Biochemist: The target is an IDEAL domain-containing protein from Bacillaceae, possibly just one domain of it. Its sequence is: MTVNHGGSLGMNYFLSYINLILVSRNCSLKQARDLTMELFFKNNIDQYGKETYERFMEAYRELEQKEV

The binder is a 126-residue nanobody that starts as: DVQLVESGGGLVQAGGSLRLSCAASGFTFSDESMYWGRQAPGKGREWVSGISWSGDLTAYASSVKGRFTISRDNAKNTLYLQMNNLKPEDTALYYCVKPKDPYTNANNMNSGGFYWGQGTQVTVSS

Predicted structure:
Amino acid sequence: MTVNHGGSLGMNYFLSYINLILVSRNCSLKQARDLTMELFFKNNIDQYGKETYERFMEAYRELEQKEV
Amino acid sequence: DVQLVESGGGLVQAGGSLRLSCAASGFTFSDESMYWGRQAPGKGREWVSGISWSGDLTAYASSVKGRFTISRDNAKNTLYLQMNNLKPEDTALYYCVKPKDPYTNANNMNSGGFYWGQGTQVTVSS
């Protein structure tokens, strides 16, 4: 996963981030969530503030609802 | 209507390079994450690479990382894949791919949640 600069950290950013993990890895959506926690958030929900973590979790929940 | 038209495929010797292009129309290209997929003869489809709407996030399958570079030009509505150090195992029909909506889950590659182009053939001889 390559990040070129800090863009908007809204819901659409995390929709893209999670899906890019899924494209690059043969992993489950739950594994992609855990990888995002490890790689982006450094296993710290306050890494970039509570609002950023909430946008991430919103993105995850939307993707989870579309899981077949 | 959404249209995705791939070009730039061809026959190339192992170790060579190709640059694929995808001309996109029928939607706001600059709002969309985009992907490259491929299908080798006798195999299922696999993801190759993806790029976020702004281009600031990119990802690659492990088999192509370090050799392929995805990019986009939002002013030209065009997606690119620069393929270097090509190997015979890269032989495949290459597709430009767009999700039907931003909530489409990439794990559902064959679910009907994506628009696929017609593909451009890449053949790498040993």

Where is the site?

Structural biologist: It is a mostly helical surface that includes target S16, N19, L20, L22 and V23, along with the N-terminal tail and the C-terminal stretch around K66. Numbering is sequential along each chain and follows no antibody scheme. All structures and outcomes here are computed predictions, with no experimental check.

Biochemist: Take N107→R in the binder's CDR3, where the asparagine rests against target L22. What happens?

Structural biologist: It is predicted to be harmful, so the starting design remains the incumbent, our best so far. The variant cannot be placed reliably on the target. A long, charged side chain may be a poor neighbor for the leucine.

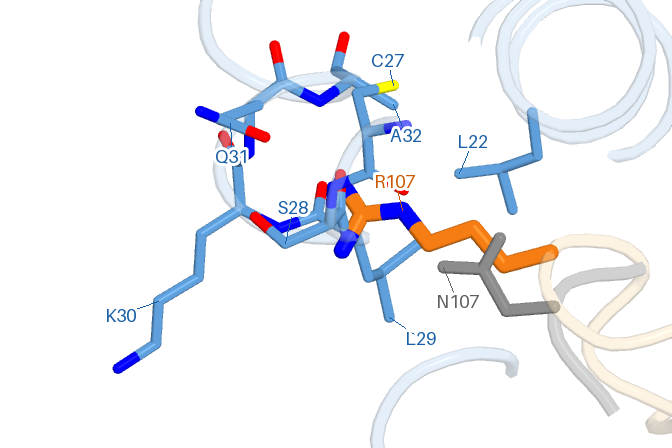
N107→R laid onto the earlier pose, with the old side chain gray, the new one orange and target residues, including L22, C27 and S28, blue. Each close-up shows one of several predicted models, with close polar atoms joined by dashes; some don't hold up in repeat predictions, and the text doesn't count them.

Biochemist: Binder N105 hydrogen-bonds to the backbone of target L63. How does N105→S fare?

Structural biologist: Predicted binding is reduced, and the binder's position becomes uncertain. Serine can also form hydrogen bonds, but it may be too short to reach that backbone.

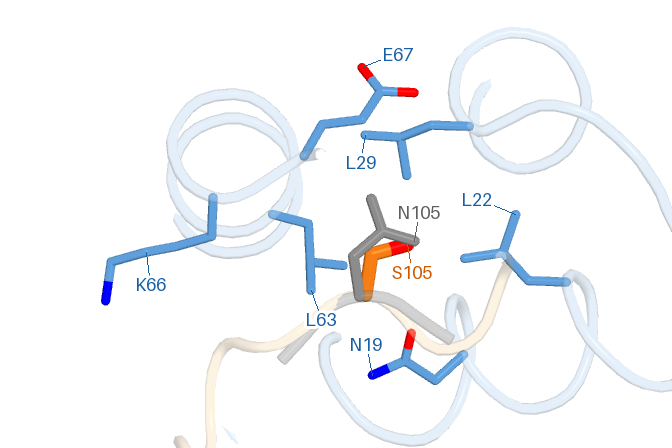
N105→S with target residues including L63, K66 and E67.

Biochemist: Binder A106 lies against target N19 and hydrogen-bonds to it through its own backbone. What about A106→M?

Structural biologist: That is computed to be unfavorable, with no dependable complex to inspect. A backbone bond needs no large side chain, and methionine may disturb the close fit that alanine allows.

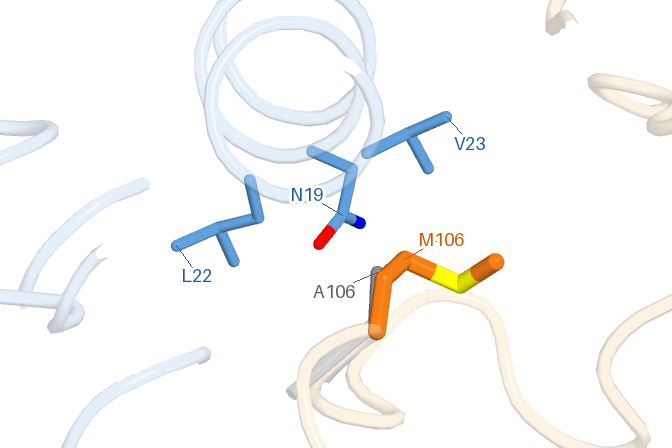
A106→M beside target N19, L22 and V23.

Biochemist: In CDR2, L57 sits among target V3, Y13, Y17 and L20. What does L57→Y do?

Structural biologist: It is predicted to be harmful, and no clear binding arrangement emerges. This hydrophobic cluster may suit leucine's shape better than a rigid ring tipped with a hydroxyl.

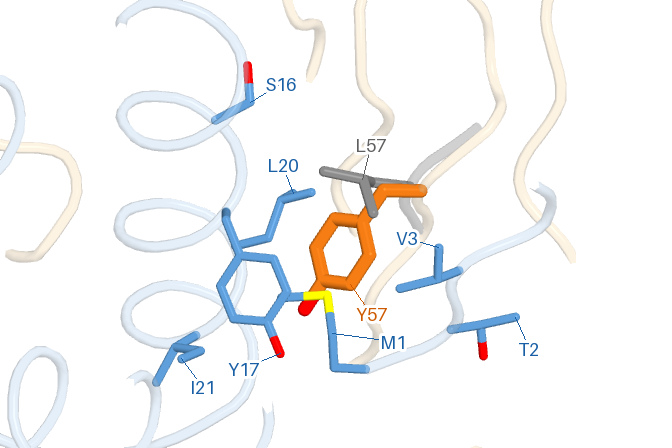
L57→Y laid onto the earlier pose, near target V3, Y17 and L20.

Biochemist: CDR3's Y103 touches target M11, L15, E62 and K66. How about Y103→R?

Structural biologist: Predicted binding is reduced, and the new contacts cannot be read with confidence. Arginine could in principle pair with target E62, but it probably replaces the ring's broad packing surface poorly.

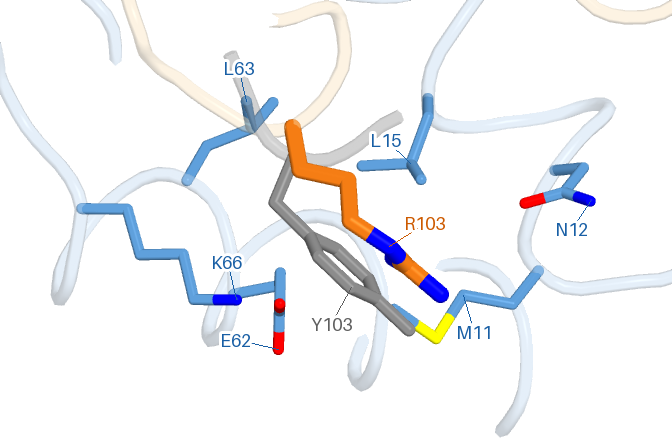
Y103→R among target M11, L15, E62 and K66.

Biochemist: Back at binder L57, in its cluster of target V3, Y13, Y17 and L20, what comes of L57→I?

Structural biologist: The substitution is computed to be unfavorable and leaves the placement unresolved. Isoleucine matches leucine in size but branches closer to the backbone. Together with the tyrosine design, this suggests that shape matters here as well as hydrophobicity.

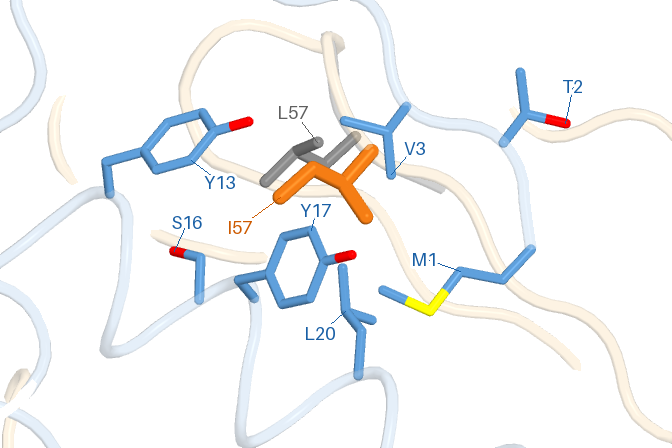
L57→I with target V3, Y13, Y17 and L20.

Biochemist: N108 in CDR3 leans on V68, the target's terminal residue. What is the effect of N108→Y?

Structural biologist: It is predicted to be harmful. Tyrosine offers more surface to the valine, but there is no trustworthy pose to show how it would sit, so the cause is unclear.

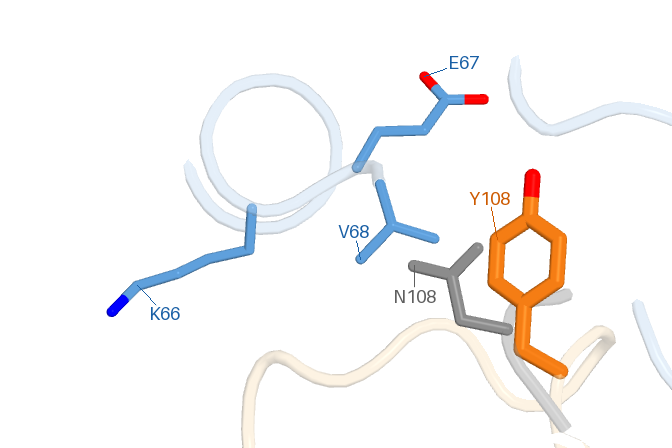
N108→Y near target K66, E67 and V68.

Biochemist: D101, also in CDR3, forms a salt bridge with target K66. And D101→A?

Structural biologist: Predicted binding is greatly reduced, and the binder has no well-defined position. Alanine cannot pair with lysine, so the salt bridge is probably an important anchor, though the aspartate may also help shape the loop.

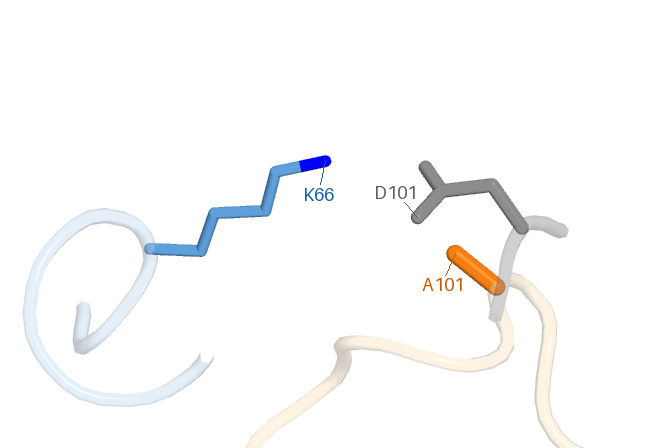
D101→A opposite target K66.

Biochemist: What if binder N108, against target V68, gets the substitution N108→M?

Structural biologist: That is computed to be unfavorable, again without a reliable complex. Neither a ring nor a flexible hydrophobic chain improves on asparagine, whose small, neutral amide may suit this part of the loop.

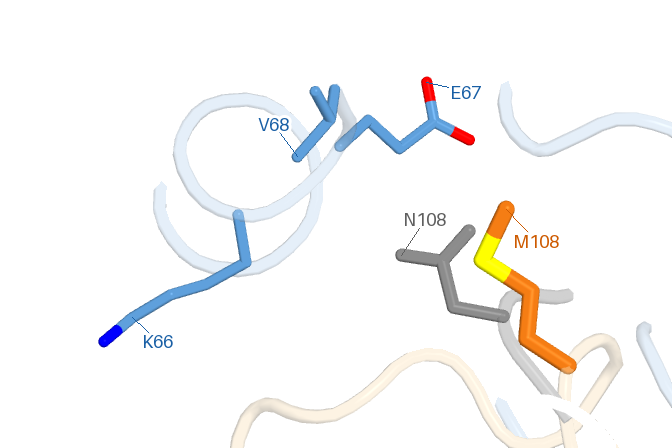
N108→M alongside target K66, E67 and V68.

Biochemist: In CDR1, S33 hydrogen-bonds to target S16. How does S33→D compare?

Structural biologist: Predicted binding is greatly improved, and this design becomes the incumbent. Binder D33 keeps the hydrogen bond and also packs against target S16. The carboxylate reaches farther and is a strong acceptor, so it plausibly engages the serine hydroxyl more effectively.

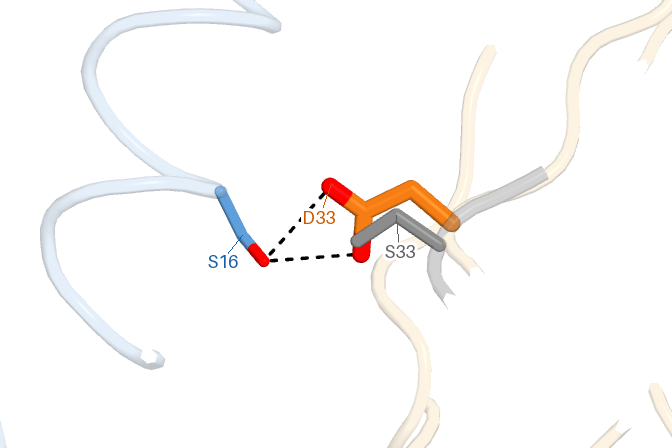
S33→D next to target S16.

Biochemist: With D33 carried forward, bonded to and touching target S16, what does D33→G do?

Structural biologist: It is predicted to be very harmful, and the binder can no longer be positioned with confidence. Glycine offers no side chain to target S16 and may loosen CDR1. All three residues seen here fit the idea that a well-placed hydrogen-bond partner matters.

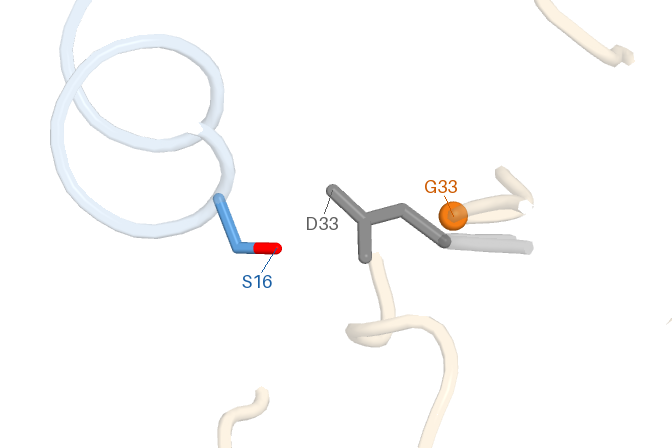
D33→G with target S16.

Biochemist: Nearby in CDR1, Y35 packs against target V23. What about Y35→N?

Structural biologist: Predicted binding is reduced. Binder N35 only grazes the valine, so the likely cost is the hydrophobic cover that the ring provides.

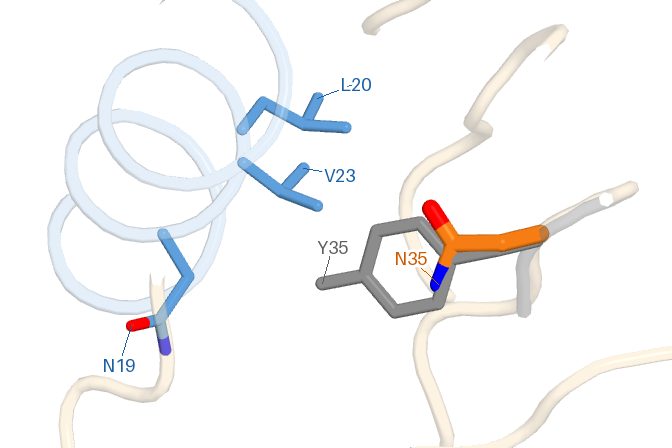
Y35→N facing target N19, L20 and V23.

Biochemist: In this incumbent, binder N108 has no consistent contact with the target. How does N108→D turn out?

Structural biologist: It is computed to be unfavorable. Aspartate finds no lasting partner either, so the contacts don't explain the result. Since it is about as large as asparagine, bulk alone cannot account for all the losses at this position.

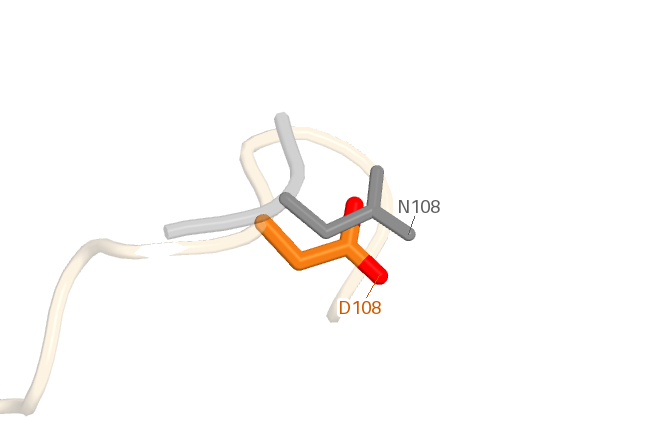
N108→D, with no target residue close enough to be drawn.

Biochemist: Binder N107 still rests on target L22. What happens with N107→D?

Structural biologist: It is predicted to be harmful. D107 loses the leucine and merely brushes target N26, although binder A59 gains a contact with target M1. A charged group is costly to shield from water, which could explain why both aspartate and arginine trail the neutral amide beside L22.

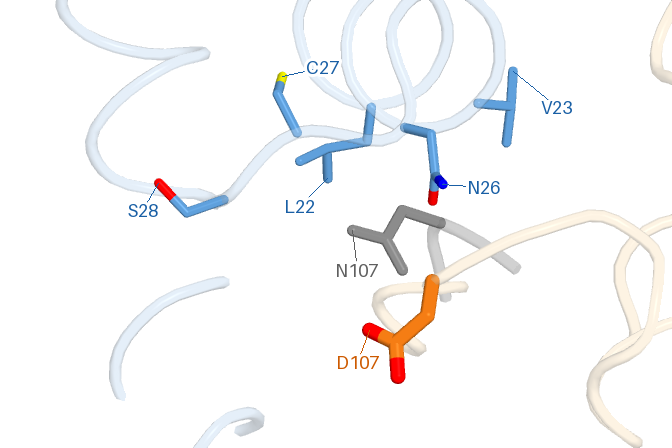
N107→D near target L22, N26 and C27.

Biochemist: M109 in CDR3 touches target V23 in the incumbent. What does M109→K give?

Structural biologist: It is predicted to be helpful, and the new incumbent carries both D33 and K109. The lysine itself makes no persistent target contact. However, binder A106 now reaches target L22, while binder N108 hydrogen-bonds to the backbone of target K66 and rests against V68. The benefit may be indirect, with lysine favoring solvent and letting its neighbors settle onto the target.

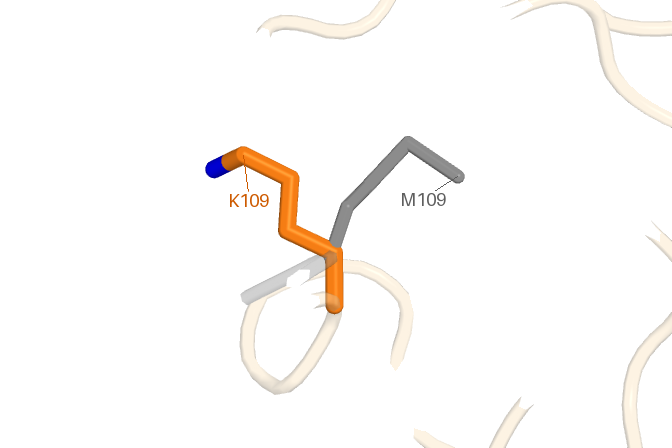
M109→K with the old binder laid onto the new pose and no target residue near enough to be drawn.

Biochemist: Binder A106 now touches target N19 and L22 and keeps its backbone bond to N19. How does A106→M do in this setting?

Structural biologist: Predicted binding is reduced. Methionine retains those contacts and adds target V23, so no lost contact explains it. Alanine is preferred in both backgrounds, perhaps because fitting a longer chain strains the loop.

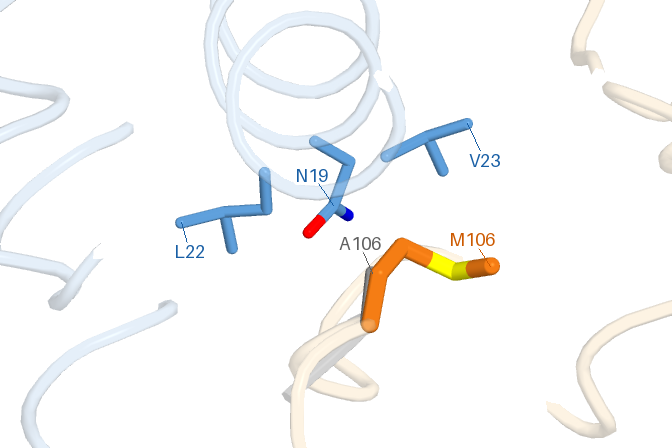
A106→M with target N19, L22 and V23.

Biochemist: Binder N107 now lies against target L22 and hydrogen-bonds to the backbone of C27. What about N107→R here?

Structural biologist: It is computed to be unfavorable, so the incumbent stays. Arginine keeps both interactions, touches target S28 and forms a salt bridge with E67, but binder L57 loses its contact with target S16. The local gains may not repay the cost of confining a long, charged side chain, or they may shift the binder's fit elsewhere.

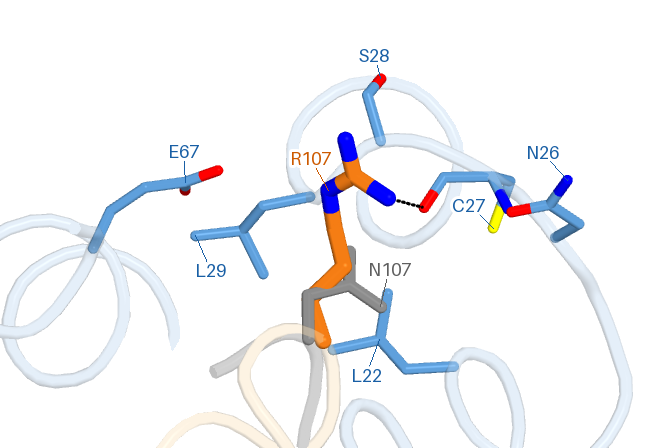
N107→R among target L22, C27, S28 and E67.

Biochemist: Which design comes out best overall?

Structural biologist: The one with S33→D and M109→K. Its predicted binding is greatly improved over the start, and its interface is modelled with confidence. Its sequence is: DVQLVESGGGLVQAGGSLRLSCAASGFTFSDEDMYWGRQAPGKGREWVSGISWSGDLTAYASSVKGRFTISRDNAKNTLYLQMNNLKPEDTALYYCVKPKDPYTNANNKNSGGFYWGQGTQVTVSS

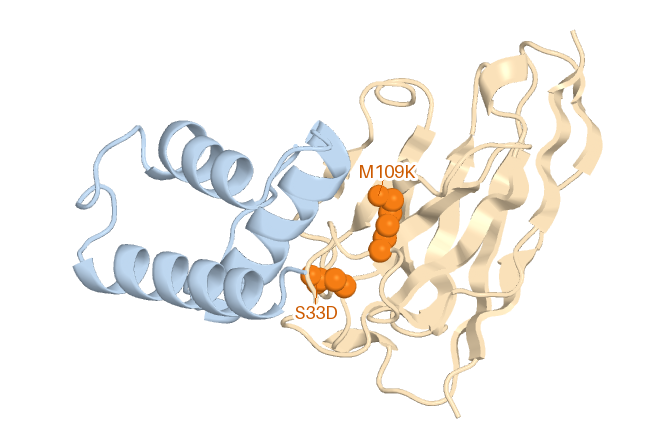
The whole final complex, with the target pale blue, the binder pale orange and the side chains from S33→D and M109→K as orange spheres.

Biochemist: So what does this target want from a binder?

Structural biologist: The predictions favor two acidic anchors, binder D33 at target S16 and binder D101 at target K66. Stripping either side chain brings the largest computed losses. They also favor well-fitted hydrophobic packing: leucine at binder 57 among target V3, Y13, Y17 and L20, tyrosine at 35 over target V23, and tyrosine at 103 against target M11, L15, E62 and K66.

In the middle of CDR3 they favor small, neutral residues: alanine at 106 against target N19 and L22, and asparagines at 107 and 108 bonding to the target backbone at C27 and K66. Asparagine is also preferred to serine at 105, though its starting hydrogen bond is not among the final contacts. At 109, lysine is preferred to methionine, apparently through its effect on its neighbors.

Binder W47 and A59 add packing against target V23 and L20, while the backbones of binder D56, T58 and T104 bond to target N4, T2 and N19, respectively. No substitution tests those positions.

The predictions argue against reshaping binder L57, trading either tyrosine for the polar residues tried, enlarging A106, charging 107, or putting bulk or an acid at 108. Extra contacts at a single residue are no guarantee of better predicted binding, so each substitution is best judged across the whole interface.